# Reading a minibinder's interface with ribosomal protein bL9

The target, bacterial large ribosomal subunit protein bL9: MEVILSQDVNDLGHTGDIVKVKDGFARNYLIPRQLAMAATDANKKRIEALKAKRAAAEAEKRAAAEAIAEKLAKVSCTVTVEVNDQEKLYGAVSESEILKALELEGHHFERKDLVLEKPIEELGIFDVGIQLHPDVVGKFRLWVTKK

The starting minibinder, 65 residues long: SENEEMSDEEIEEGFAKMEEAAEKYGYTDEFQEAKRFMQKNDIRKYRTFMNFYKSFMARAEAAAQ

Predicted starting complex, target first:
Amino acid sequence: MEVILSQDVNDLGHTGDIVKVKDGFARNYLIPRQLAMAATDANKKRIEALKAKRAAAEAEKRAAAEAIAEKLAKVSCTVTVEVNDQEKLYGAVSESEILKALELEGHHFERKDLVLEKPIEELGIFDVGIQLHPDVVGKFRLWVTKK
Amino acid sequence: SENEEMSDEEIEEGFAKMEEAAEKYGYTDEFQEAKRFMQKNDIRKYRTFMNFYKSFMARAEAAAQ
Repeated sequence: MEVILSQDVNDLGHTGDIVKVKDGFARNYLIPRQLAMAATDANKKRIEALKAKRAAAEAEKRAAAEAIAEKLAKVSCTVTVEVNDQEKLYGAVSESEILKALELEGHHFERKDLVLEKPIEELGIFDVGIQLHPDVVGKFRLWVTKK
Repeated sequence: SENEEMSDEEIEEGFAKMEEAAEKYGYTDEFQEAKRFMQKNDIRKYRTFMNFYKSFMARAEAAAQ
């Protein structure tokens, strides 16, 4: 018989999966322990509706992240740093200062959201990443200049 | 050397190369912004100018892809 898993079951599948098992295993082990439910037409329709609703919600989250990424692509932030006589930085640009510059432009992010391939240790123009969604990294322009 | 200041001629040559790339890649608004920023901040040392130049060129080329 087909059953819908109510929780992750080793060697069978994950929550929401429809799997075919022996009738006795379903009726005497999985269903009584609330590890699965019968894959009736009603239950199948309910699970497919829930999956569609979750997929739509995830697509909406991704689309919102992509919209933010498009806005960030037009953002320019300036960070002013201390330099020596040779216009070389004493260390990397502070992530706190980058986030503060973004906040002045109306964008609030956390340090964990910043995506930097390497520390910024020079004056110049840089593309800095923001992790907006697992699959979406927005980039904005950062100007690093001297006082 | 990297620490020496560029002459006005060298700076204008650098801007001319940036402008040429900007026109090629459709990046002219961004070039004007970069030029104004670099002039406002009196970026004259070779090392610093080349840092802005290289980062601009990389961004302009990437935008065209």

The site combines target strand residues, including T78, I125, R141, W143 and T145, with target loops carrying Q86, E87, E122 and L123. The binder faces it mainly with helices 2 and 3 and the loop between them. Below, residues numbered up to 65 are the binder's, and all higher numbers are the target's.

Every structure and outcome here is computed, with no laboratory measurement behind it. Each mutant is built on the running best and compared with it.

## N3D/Q39E/N51K/S55A

What does N3D/Q39E/N51K/S55A do to the starting design? It brings a large predicted loss. Originally, loop residue N3 rests on target Q86, while N51 and S55 in helix 3 hydrogen-bond to target E122 and the I125 backbone, respectively. Q39 has no steady partner. Alanine cannot make serine's side-chain bond, which may matter, but the mutant has no reliable pose to inspect.

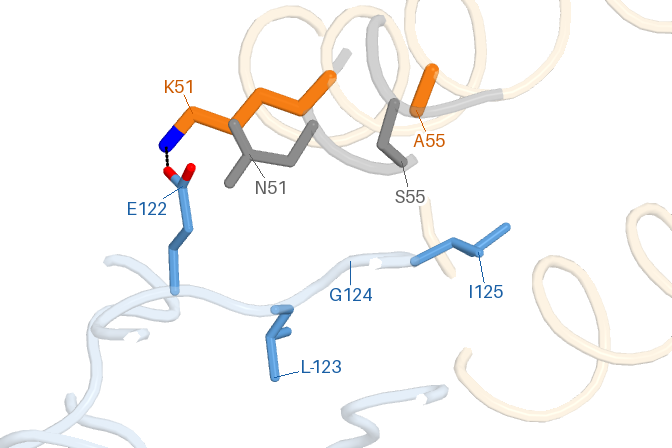
N51K/S55A beside target E122, L123, G124 and I125, with old side chains gray, new ones orange and target residues blue. Dashes in these pictures mark polar contacts in a single prediction; the text goes by what most predictions agree on, which may be fewer bonds.

## N41H

Can histidine replace N41 in helix 2? The predicted effect is negative. N41 hydrogen-bonds to target T145. Histidine can also form hydrogen bonds, but this mutant's placement is too uncertain to explain the loss.

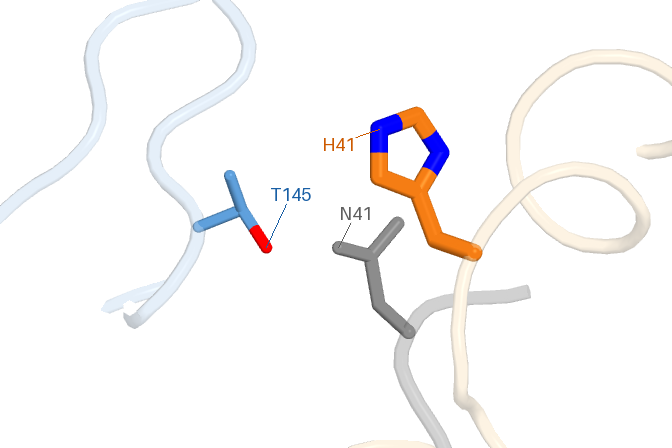
N41H beside target T145.

## A58K

How about A58K, in helix 3? Predicted affinity is much lower. A58 has no steady target contact and the mutant has no dependable pose, so the contacts offer no explanation.

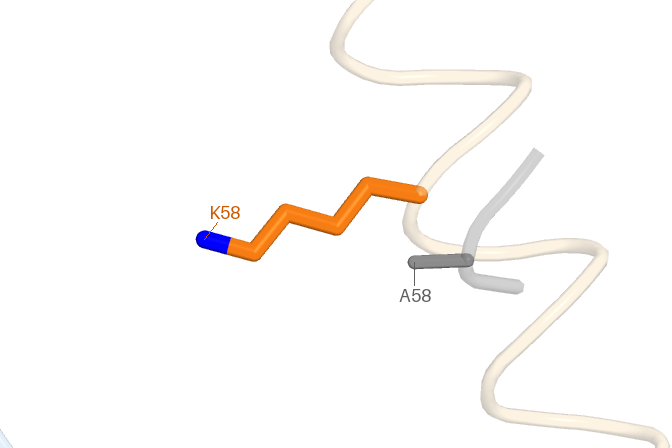
A58K, with no target residue near enough to draw.

## F15Y/E33D/N41H/A58K

What if those last two mutations arrive within F15Y/E33D/N41H/A58K? The result is a predicted gain, and all four enter the running best. H41 both hydrogen-bonds to and lies against target T145, and the neighboring D42 gains a backbone hydrogen bond to target K146. Shortening E33 in helix 2 removes its salt bridge to target R141 and most of its contact with W143. Y15, in helix 1, and K58 have no steady partners. Since N41H and A58K each lose alone, their effects appear to depend on context.

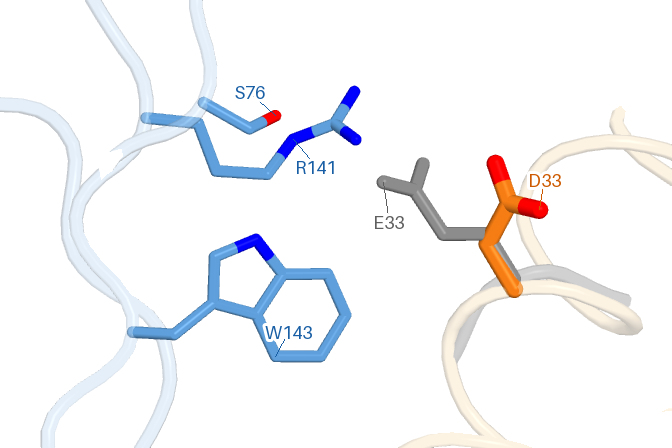
E33D near target S76, R141 and W143.

## A34L/F37V

What follows when A34L/F37V redistributes bulk along helix 2? It is computed to be strongly unfavorable. Both positions still touch target W143, but valine loses phenylalanine's contacts with T78 and T145. H41 gains contacts with target K146, while D42 loses its bond there, N3 leaves Q86 and T48 leaves L123. A small branched side chain probably cannot span the strands as the ring does.

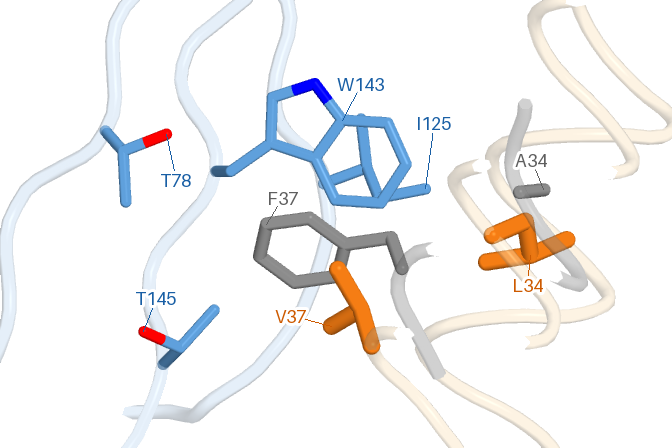
A34L/F37V against target T78, I125, W143 and T145.

## N3D/K24E/D33E/H41K

How does N3D/K24E/D33E/H41K fare? The predicted loss is large. Beforehand, N3 touches target Q86, D33 grazes W143 and H41 bonds to T145, while K24 in helix 1 has no steady partner. The mutant cannot be placed reliably, leaving the cause unresolved.

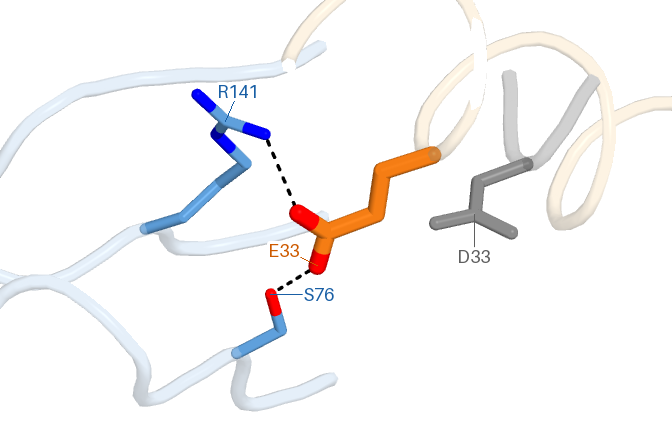
D33E near target S76 and R141.

## E30W/A34Q/F37Y/F52Y

What comes of the larger side chains in E30W/A34Q/F37Y/F52Y? Predicted affinity falls sharply. In the running best, E30 brushes target R141, A34 and F37 meet W143, and F52 in helix 3 covers L123, G124 and I125. Extra bulk and polar groups may disturb this packing, though no trustworthy pose confirms it.

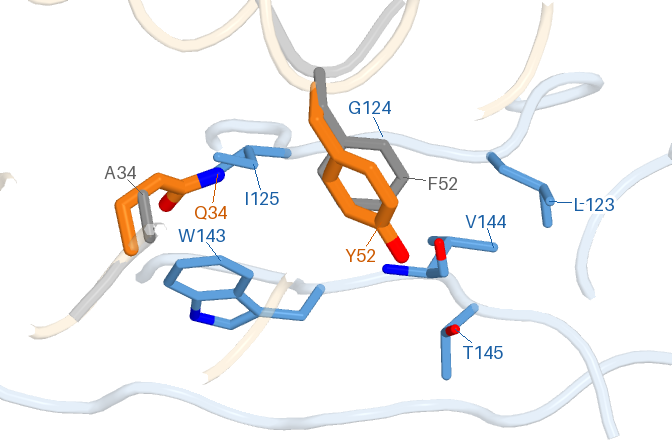
A34Q/F52Y, laid onto the earlier design's pose, near target L123, I125 and W143.

## K45M

What happens when K45M removes a charge from the connecting loop? The predicted effect is positive, and M45 is carried forward. Like lysine, methionine lies against target E87, suggesting that a long, flexible chain serves here without a positive tip. Elsewhere, N3 gains hydrogen bonds with target Q86 and T48 settles against E87, while R47 loses contact with K88.

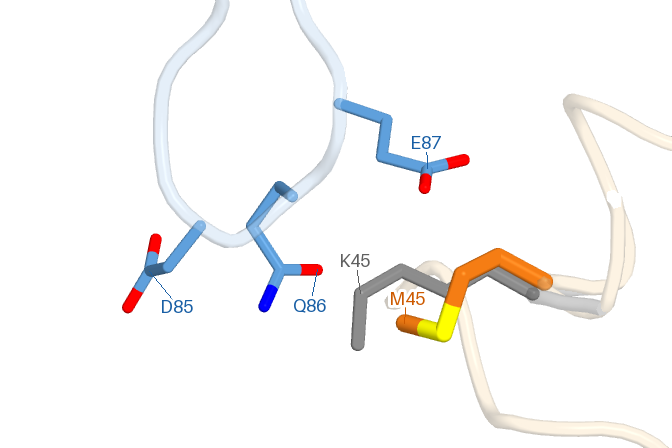
K45M beside target D85, Q86 and E87.

## H41F/I43T

Where does H41F/I43T lead? To a large predicted loss. H41 hydrogen-bonds to target T145, which loop residue I43 only skims. Phenylalanine keeps a ring but cannot make that bond, and threonine makes the loop more polar. With the mutant's pose uncertain, either could contribute.

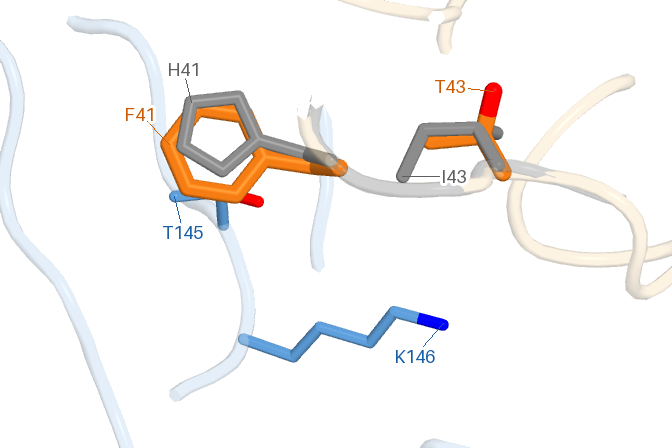
H41F/I43T, laid onto the earlier design's pose, near target T145 and K146.

## I43T/F52I

And with a different pairing, I43T/F52I? This too is computed to be strongly unfavorable, with no well-defined pose. The flat ring of F52 lies across target L123, G124 and I125, where branched isoleucine may fit poorly. However, I43T appears in both of these losses, so F52I cannot be singled out.

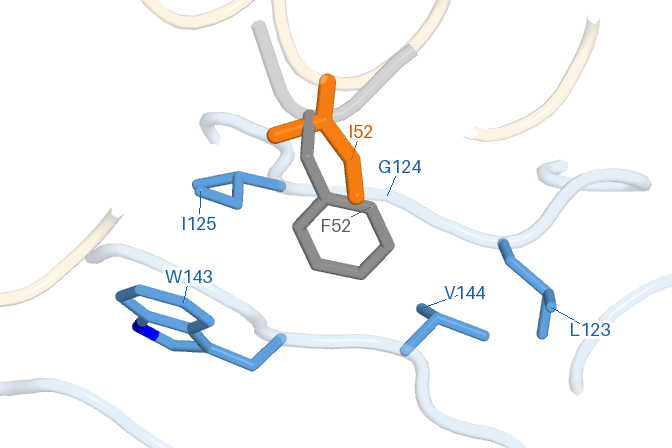
F52I near target L123, G124, I125, W143 and V144.

## F37Y/D42S/M45D/R59K

What is the effect of F37Y/D42S/M45D/R59K? Predicted affinity is far lower. Before the mutations, F37 spans target T78, W143 and T145, the D42 backbone bonds to K146, M45 touches E87, and R59 in helix 3 forms a salt bridge with D127. Aspartate near E87 could be repelled, but an uncertain pose leaves that as one possibility among several.

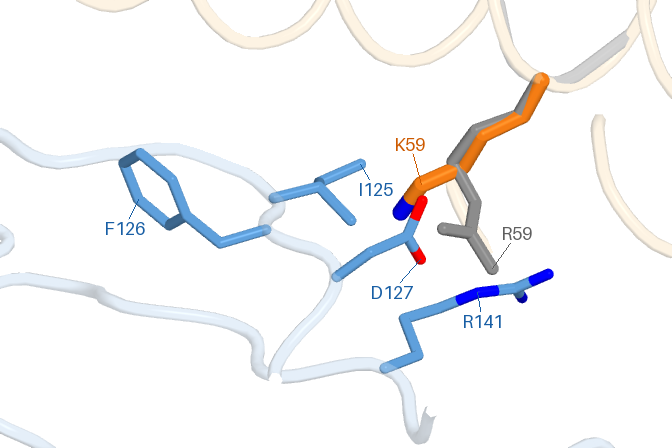
R59K, laid onto the earlier design's pose, near target I125, F126, D127 and R141.

## Y27M/D33E

How does helix 2 take Y27M/D33E? The pair is computed to be favorable and joins the running best. M27 gives up tyrosine's hydrogen bond to target R141. Restoring glutamate at 33 brings contact with target W143, where D33 has no steady partner. The longer reach may help, although the two mutations are not separated.

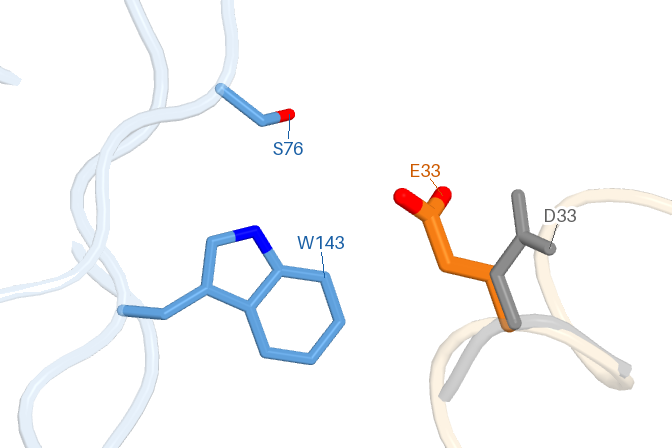
D33E beside target S76 and W143.

## H41Y/T48W/F52L/R59E

What should we expect from H41Y/T48W/F52L/R59E? The predicted effect is strongly negative. In the running best, T48 in helix 3 hydrogen-bonds to target E87 and nestles against L123. H41 bonds to T145, F52 covers L123 through I125, and R59 touches R141. Tryptophan may crowd threonine's space and leucine may cover less than phenylalanine, but there is no reliable pose to check.

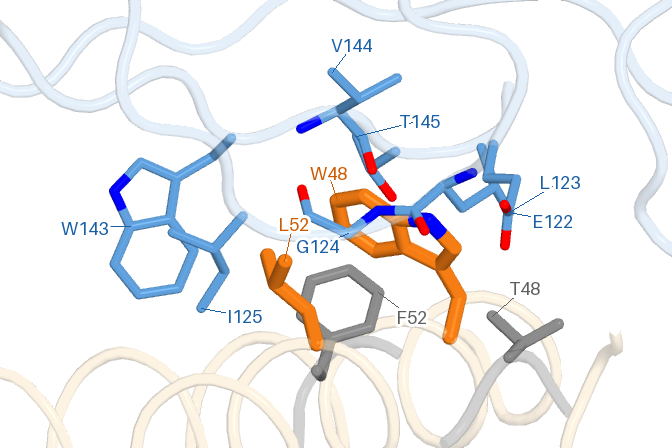
T48W/F52L, laid onto the earlier design's pose, near target E122, L123, I125 and W143.

## I43E

Does I43E alone change the picture? Yes, with a large predicted loss and no convincing pose. I43 only brushes target T145 and K146, which hardly explains so much. Isoleucine may instead support the shape of the binder's loop, an inference that also fits both I43T mutants.

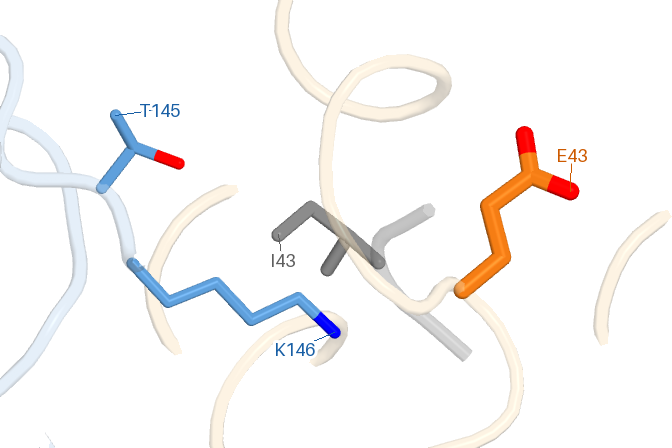
I43E, laid onto the earlier design's pose, near target T145 and K146.

## F37Y/H41T

What do the hydroxyl groups of F37Y/H41T bring? Predicted affinity is much lower. Y37 keeps target W143 but loses T78 and T145, while T41 touches T145 and K146 without histidine's hydrogen bond. The connecting loop gains contacts with target Q86, E87 and K146, but N3 loses contacts with Q86 and N51 loses its bond to the L123 backbone. The binder appears to shift into a poorer fit.

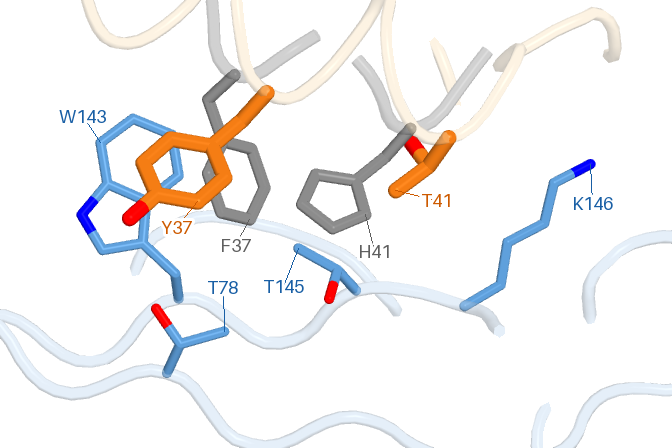
F37Y/H41T against target T78, W143, T145 and K146.

## D42E/R59E

What do the two glutamates of D42E/R59E do? Predicted affinity is essentially unchanged, and the running best stays. E42 keeps the bond to target K146, as suits a contact made through the backbone. E59 replaces a like-charge encounter with target R141 by a salt bridge. The contacts do not explain why this brings no net gain.

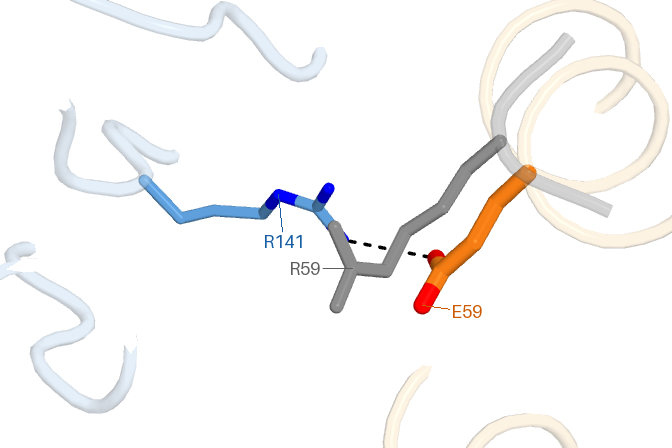
R59E beside target R141.

## The overall best and what the target wants

The overall best comes from the Y27M/D33E mutant: SENEEMSDEEIEEGYAKMEEAAEKYGMTDEFQEAKRFMQKHDIRMYRTFMNFYKSFMKRAEAAAQ

It differs from the start by F15Y/Y27M/N41H/K45M/A58K, with position 33 back at glutamate. Its predicted affinity is far higher, and its interface is modelled with confidence.

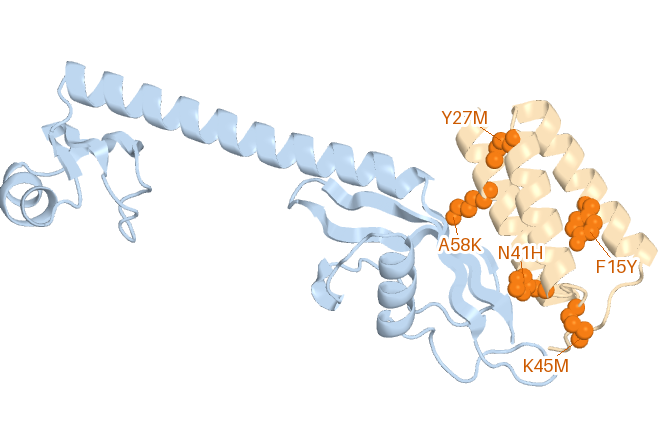
The final complex, with the target pale blue, the binder pale orange and side chains that differ from the start as orange spheres.

The predictions favor two phenylalanines on the binder: F37 across target T78, W143 and T145, and F52 over target L123, G124 and I125. Small A34 and long E33 add packing against W143. Every mutant replacing either phenylalanine is a large predicted loss, although each carries other mutations too.

Around these rings, they favor hydrogen-bonding side chains: H41 for target T145, T48 for E87, N51 for E122 and the L123 backbone, and S55 for the I125 backbone. Histidine's advantage appears only in combination. In the binder's loops, they favor uncharged methionine at 45, isoleucine at 43, N3 beside target Q86 and a backbone at 42 placed to bond with K146.

They argue against polar replacements for I43 and against combinations that reshape the aromatic contacts or remove the surrounding hydrogen bonds. A new salt bridge need not raise predicted affinity, and a residue that scarcely meets the target is not necessarily free to change.